Student: The target is a bacterial type II toxin-antitoxin mRNA interferase toxin of the RelE/StbE family.

Its sequence: MIIHVHRRFKKRYVKLSPFLREKIDRVIMLFEQTPFAPSLCNHALVGALKDKRAISVTSDIRIIYEMEGEHAVVLFLDVGRHGQVYK

The starting Fv, numbered sequentially along each chain: VH: EVQLLESGGGLEQPGGSLRLSCVVSGFTLSDAWMNWVRQAPGKGLEWVAIIDNEGGKTYHADSVKGRFTISRDDSKNTLFLQMNNLRAEDTAVYYCTTQEFEGDFLISAFWGQGTLVTVSS VL: DIVMTQSPLSLPVSPGEPASISCRSTQSVLSFFTNFLDWYLQKPGQSPQLLIYLAENRASGVPDRFSGSGSGTYFTLKISRVEAEDFGVYYCVQNGSSQFTFGQGTKLEIK

The two are predicted to dock like this:
């Protein structure tokens, strides 16, 4: 799996508390090994985010991403609270 | 304008207690993770404790763990450090500090002026 | 725990000369794609002030003569031409985890 990171993801990630960043790092490690692990709640998005996917970090914090070739290439697009990332 | 103002320092005996306060103005405390950092006379900076902006998670340096407790009261925009079982090595100036992003591209760090804690017989 | 080690601990320089300070960590401060390493200056009688954040970015109001570089476990702060207001103690700090760690400081002093 090759991972790229969008500028918006970078900006939001560095603003998060050290506690949340630590959780995000563990979620990304799990995602690299097992992108459909049940705890990730990985699902396709609809509407304005059609063709994007989300994984869960906490009950409210999500990572939004897109992929090519069945997760051969992944672009992390955004991270944050549910209401921030689904706009 | 962001301002951090520490208070509650003073002279105490070993085994005693003090409670430090840090009153914050110019931003909302609940939006920031906050730290206490101390500096013994003539020595370097030492991190003491951190509190998260949400959920109230805290971590303390091993040197103070079990004796000091960081806390916050968001309704009063005030950060606290409860210091119990004080020791001579706790003698230092105590700073509250945080970082804040100014827009998307710049970080500013804010430090108070410090409050002196002296622990001696 | 991550230990931050600065070198040198004392750096005498004349105004107008360049200066270079290094900081090493026992563990990588690179978290995903970002080095969580800051540099502070503490002038005599003052609170610390931020110079460089995330290894390489100048804080607001910091002059161009200050630059930061490095990744992972080794970092450098450079001053291209030392000015009178630059004397004091410089600290690196890692802040990539919930436990922050300062280096022991480097005193920049007049030769």
């Amino acid at each position: 799996m090759i991972i790229h990171v969008h500028r918006r993801f970078k900006k939001r990630y560095v603003k998060l508390s050290p506690f949340l960043r630590e959780k995000i790092d563990r979620v990304i490690m799990l995602f690299e090994q097992t992108p459909f692990a049940p705890s990730l709640c990985n699902h396709a998005l609809v509407g304005a985010l059609k063709d994007k996917r989300a994984i869960s970090v906490t009950s409210d914090i999500r990572i939004i991403y897109e992929m090519e070739g069945e997760h051969a290439v992944v672009l992390f697009l955004d991270v944050g609270r549910h209401g921030q990332v689904y706009k | 304008e962001v301002q951090l103002l520490e208070s509650g320092g003073g002279l105490e005996q070993p085994g005693g207690s003090l409670r430090l306060s840090c009153v914050v103005s110019g931003f909302t405390l609940s939006d920031a993770w906050m730290n206490w950092v101390r500096q013994a006379p003539g020595k370097g900076l030492e991190w003491v404790a951190i509190i998260d902006n949400e959920g109230g998670k805290t971590y303390h340096a091993d040197s103070v763990k079990g004796r000091f407790t960081i806390s916050r009261d968001d309704s009063k925009n005030t950060l606290f450090l409860q210091m119990n079982n004080l020791r001579a090595e706790d003698t230092a100036v105590y700073y509250c500090t945080t970082q804040e992003f100014e827009g998307d591209f710049l970080i500013s760090a804010f430090w108070g002026q410090g409050t002196l804690v002296t622990v001696s017989s | 725990d991550i230990v931050m080690t600065q070198s040198p601990l004392s750096l005498p320089v004349s105004p107008g000369e360049p200066a270079s300070i290094s900081c090493r960590s026992t563990q990588s401060v690179l978290s995903f794609f970002t080095n969580f390493l800051d540099w502070y200056l503490q002038k005599p009688g003052q609170s610390p002030q931020l110079l460089i954040y995330l290894a390489e970015n100048r804080a607001s109001g910091v002059p161009d003569r200050f630059s930061g570089s490095g990744s992972g476990t080794y970092f450098t702060l450079k001053i291209s031409r030392v000015e009178a207001e630059d004397f004091g103690v410089y600290y690196c700090v890692q802040n990539g985890s919930s436990q922050f760690t300062f280096g022991q400081g480097t005193k920049l002093e007049i030769k």

Tutor: All structures and outcomes here come from prediction, with no binding measured.

Student: The first candidate combines VH D104Q and VL L54F. What happens?

Tutor: Predicted affinity decreases. VH D104, in CDR-H3, forms salt bridges with target K11 and K15, while VL L54 rests against target V14. The candidate has no reliable pose. Losing the charge or crowding V14 could each explain that.

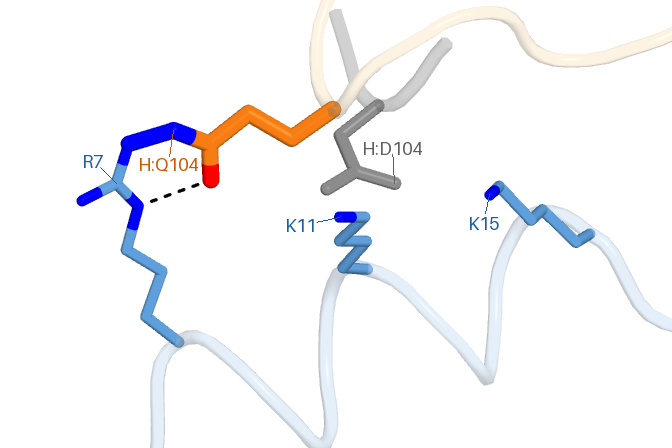
VH D104Q near target R7, K11 and K15, with the old side chain gray, the new one orange and target residues blue. Dashes in these pictures mark polar contacts in a single prediction; the text follows the consensus of the predictions, so the two can differ.

Student: What about VH D52N?

Tutor: It is a poorer predicted binder. In CDR-H2, D52 hydrogen-bonds to target S17 and lies against F19. With asparagine, the binder's placement becomes uncertain. The two side chains are similar in size, so the carboxylate itself probably matters.

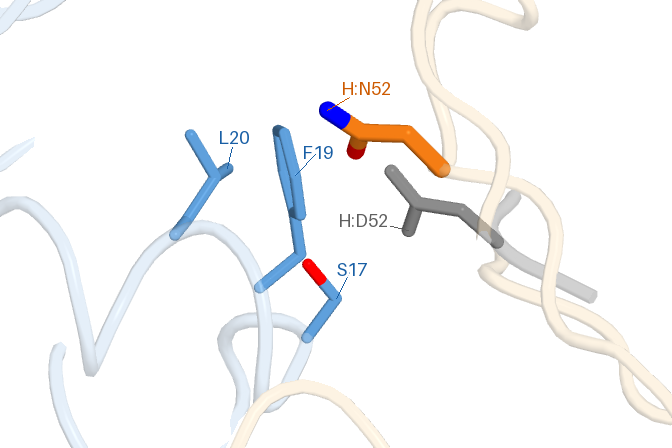
VH D52N beside target S17, F19 and L20.

Student: And next door, VH N53S?

Tutor: Computed binding holds about level. Asparagine only grazes target S17 and serine makes no lasting contact, so little seems at stake. The starting Fv remains the working design.

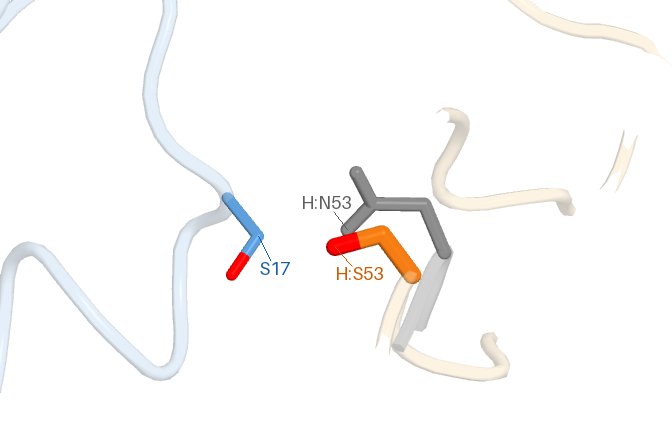
VH N53S with target S17.

Student: How does VH F105L fare?

Tutor: Predicted affinity hardly moves. Phenylalanine lies against target K11, whereas leucine just brushes R7. The ring appears dispensable, but the edit isn't kept.

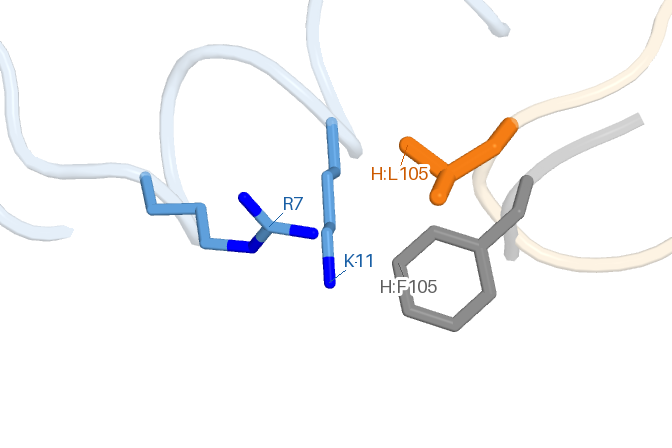
VH F105L near target R7 and K11.

Student: What if VH E54Y comes with VL F33D?

Tutor: Computed binding goes up, and this becomes the working design. VH 54 trades a salt bridge with target R81 for contact with L20, I61 and R81, nonpolar and long side chains that plausibly suit a ring. In CDR-L1, VL 33 gives up packing against target V5, F9, K10 and Y13 and now merely skims K10, while VL S31 and F32 settle against Y13. Neither edit can be credited alone.

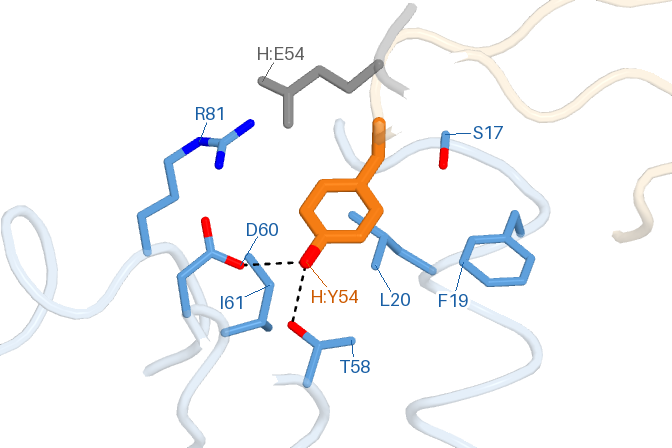
VH E54Y among target S17, F19, L20, T58, D60, I61 and R81.

Student: Building on that, what does VH G55E do?

Tutor: Predicted affinity increases, so the edit is carried forward. Neither residue touches the target consistently. Elsewhere, VH W33 regains contact with target K15, and VH D52 its hydrogen bond to S17. The effect may be indirect, through loop shape or charge, but the contacts don't settle it.

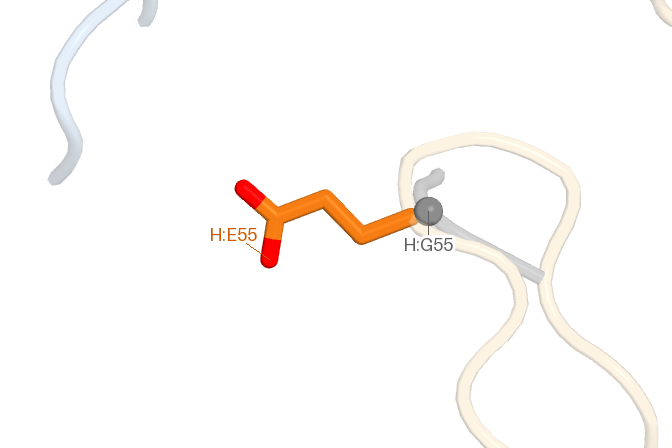
VH G55E, with no target residue close enough to draw.

Student: Suppose we pair VH D52F with VL F36M?

Tutor: Computed binding goes down sharply, and no dependable pose emerges. Phenylalanine cannot replace the hydrogen bond from VH D52 to target S17. Methionine removes a VL ring that sits against target Y13, V14 and R21. Both could hurt.

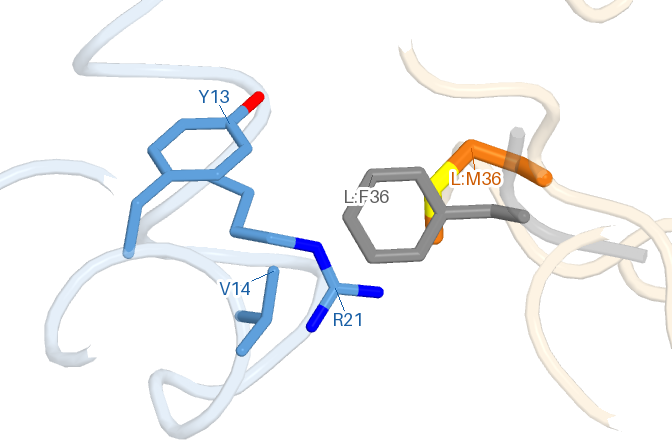
VL F36M, overlaid on the earlier design's pose, with target Y13, V14 and R21.

Student: How about VH K57D with VL S98V?

Tutor: That is a better predicted binder, and the new working design. VH 57 still touches target F19, but now forms a salt bridge with K23, as does VH E55. The lysine sat near K23 in the starting design, so repulsion has probably become attraction. In CDR-L3, VL 98 loses its hydrogen bonds to target E22, and valine covers P18 as well as F19. Either edit may supply the gain.

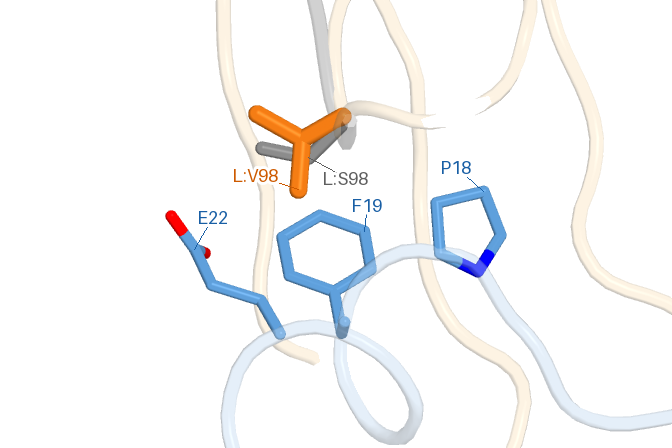
VL S98V beside target P18, F19 and E22.

Student: What comes of VH F101Y and VL S31T?

Tutor: Predicted affinity stays much the same. Tyrosine keeps the packing against target V14 and K15 and adds a hydrogen bond to the V14 backbone, but VH D104 loses its salt bridge with K15, perhaps offsetting it. VL 31 touches target Y13 either way. Neither edit is kept.

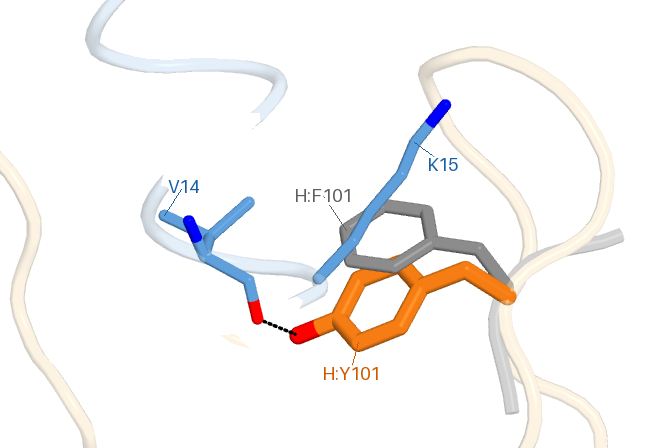
VH F101Y with target V14 and K15.

Student: And VH I50A together with VL F32G?

Tutor: Predicted affinity decreases steeply, with no trustworthy pose. VH I50 covers target P18 and F19, and VL F32 nestles among target V5, F9, Y13 and I28. Shrinking both probably strips hydrophobic packing from two separate patches, though their shares are unknown.

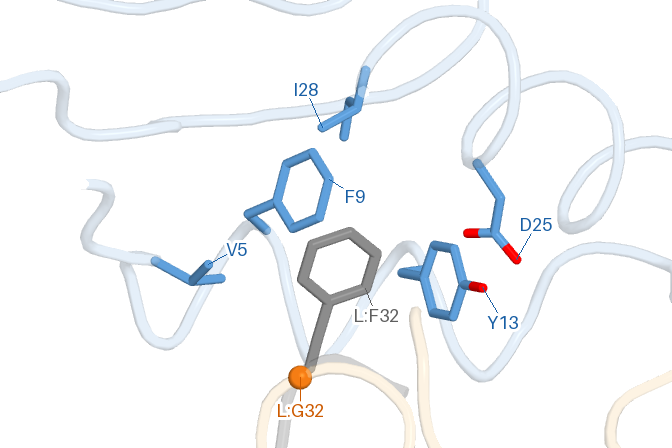
VL F32G, overlaid on the earlier design's pose, with target V5, F9, Y13, D25 and I28.

Student: What does VH F101L give?

Tutor: Computed binding is essentially unchanged. Leucine meets target V14 and K15 as phenylalanine does, suggesting that nonpolar bulk suffices without a ring. The working design stands.

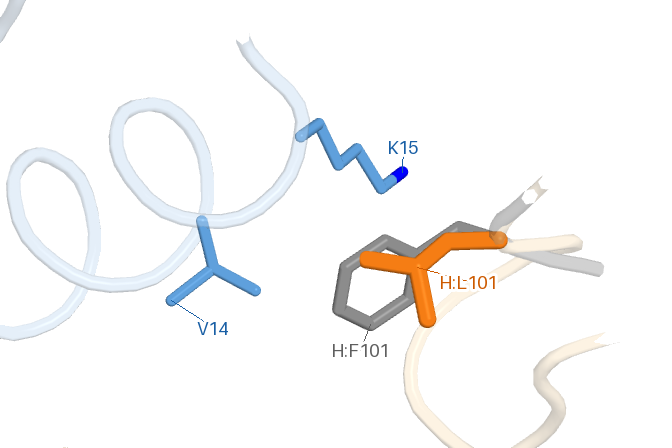
VH F101L with target V14 and K15.

Student: Then VL N95E with VL V98M?

Tutor: It is a comparable predicted binder and isn't adopted. VL 95 hydrogen-bonds to target R21 through its backbone, which survives the side-chain swap. Methionine covers target P18 and F19 much as valine does.

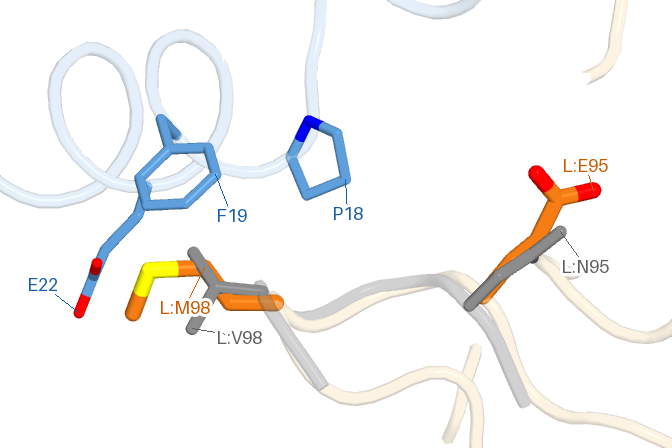
VL V98M and N95E with target P18, F19 and E22.

Student: Does VH Y59I change anything?

Tutor: Predicted affinity barely shifts. Isoleucine takes over the tyrosine's contact with target F19, so the ring and hydroxyl look unnecessary.

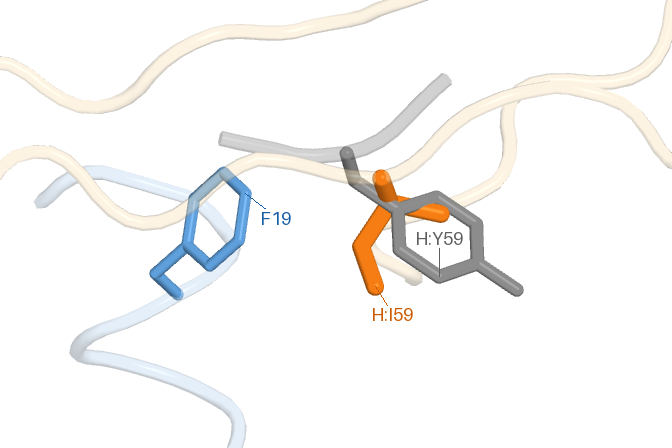
VH Y59I beside target F19.

Student: And VH Y59L?

Tutor: Computed binding is again about even, although leucine scarcely reaches target F19. This contact seems secondary, and the working design keeps tyrosine.

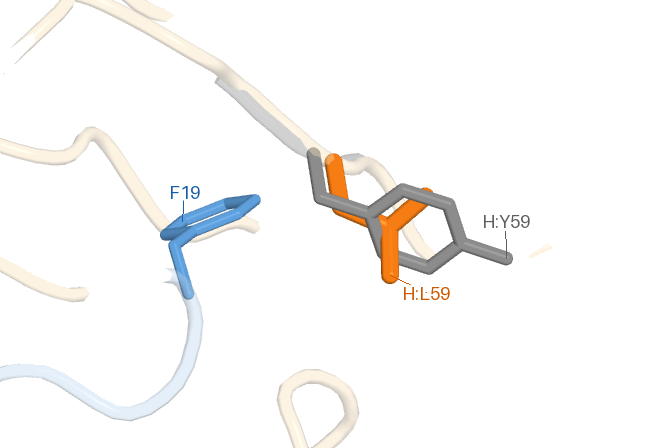
VH Y59L beside target F19.

Student: What happens with VL F36L and VL G96I?

Tutor: Computed binding goes down. Leucine retains contact with target R21 but loses Y13 and V14. VL G96 lightly touches R21, and isoleucine makes no stable contact. The lost ring is a plausible cause, but replacing glycine could also distort CDR-L3.

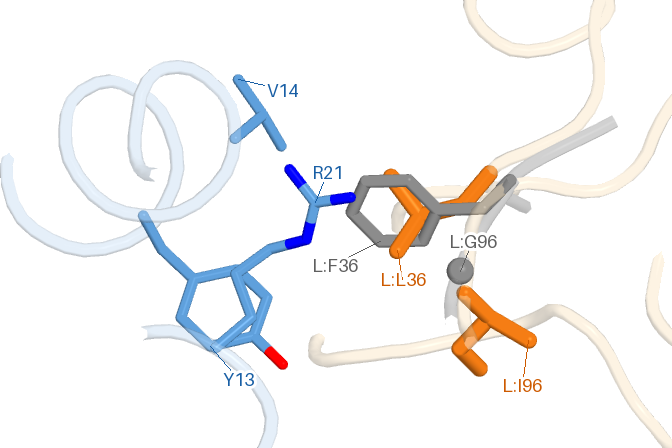
VL F36L and G96I with target Y13, V14 and R21.

Student: How do VH D52L and VH F101W fare together?

Tutor: They make a far poorer predicted binder. Leucine touches target S17 without the hydrogen bond and loses F19, while tryptophan only grazes V14 and K15. Nearby, VH I50 loses target P18, VH Y54 loses L20, and VH E55 loses its salt bridge with K23. The earlier D52N result casts suspicion on leucine, though tryptophan may also be too large.

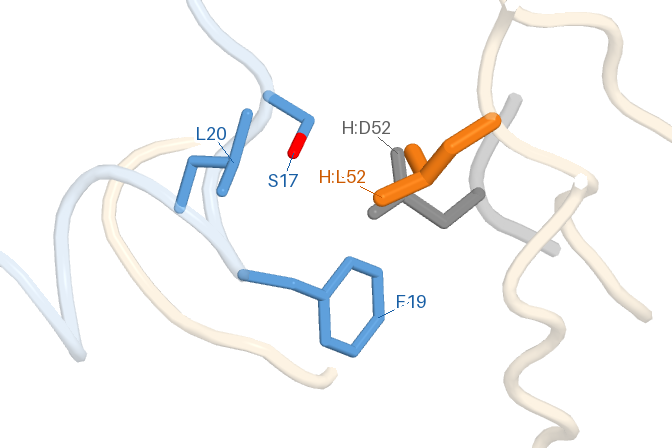
VH D52L among target S17, F19 and L20.

Student: What about VH W33I with VL T34I?

Tutor: Predicted affinity remains roughly where it was. In CDR-H1, VH 33 goes from covering target L16, S17 and P18 to touching S17 alone, while VL 34 adds target K10 to its V14 contact. VH F105 gains target K11, and VH D57 loses its salt bridge with K23. Gains and losses may cancel, and the edits aren't kept.

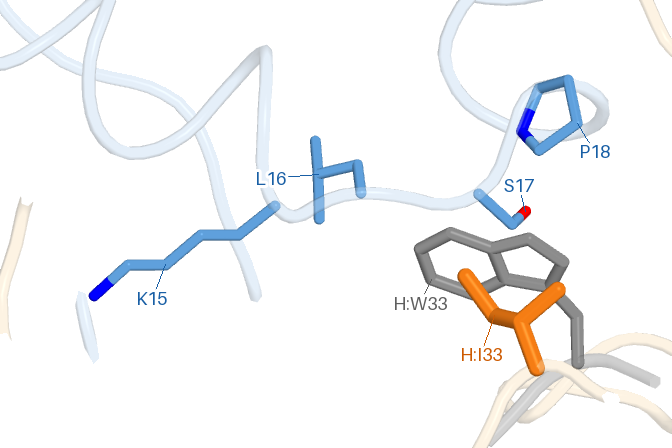
VH W33I with target K15, L16, S17 and P18.

Student: Which design comes out best overall?

Tutor: The one carrying VH E54Y, G55E and K57D with VL F33D and S98V. It is a far better predicted binder than the start, with a confidently modelled interface.

Its sequence: VH: EVQLLESGGGLEQPGGSLRLSCVVSGFTLSDAWMNWVRQAPGKGLEWVAIIDNYEGDTYHADSVKGRFTISRDDSKNTLFLQMNNLRAEDTAVYYCTTQEFEGDFLISAFWGQGTLVTVSS VL: DIVMTQSPLSLPVSPGEPASISCRSTQSVLSFDTNFLDWYLQKPGQSPQLLIYLAENRASGVPDRFSGSGSGTYFTLKISRVEAEDFGVYYCVQNGSVQFTFGQGTKLEIK

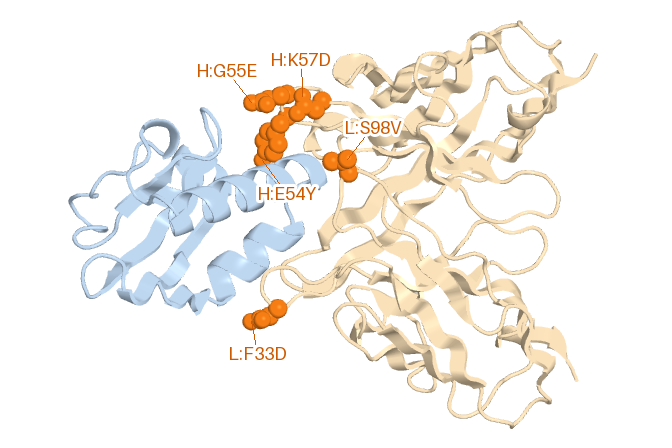
The final complex, with the target pale blue, the binder pale orange and side chains that differ from the start as orange spheres.

Student: So what does this target want from a binder?

Tutor: The predictions favor nonpolar cover on two patches. Target P18 and F19 take aliphatic side chains at VH 50 and VL 98, while the surface around target F9, Y13, V14 and I28 takes the rings of VL F32 and F36. Tyrosine at VH 54 appears to suit target L20 and R81.

They also favor aspartate at VH 52 for target S17, and acids facing the target's lysines: VH D104 for K11 and K15, and VH E55 and D57 for K23. VH 53, 59 and 105 tolerate the edits tried, and VH 101 accepts phenylalanine, leucine or tyrosine.

Avoid replacing VH D52, even with asparagine. On the weaker evidence of paired edits, also avoid neutralizing VH D104, shrinking VH I50 or VL F32, removing the VL F36 ring, or placing a positive charge beside target K23.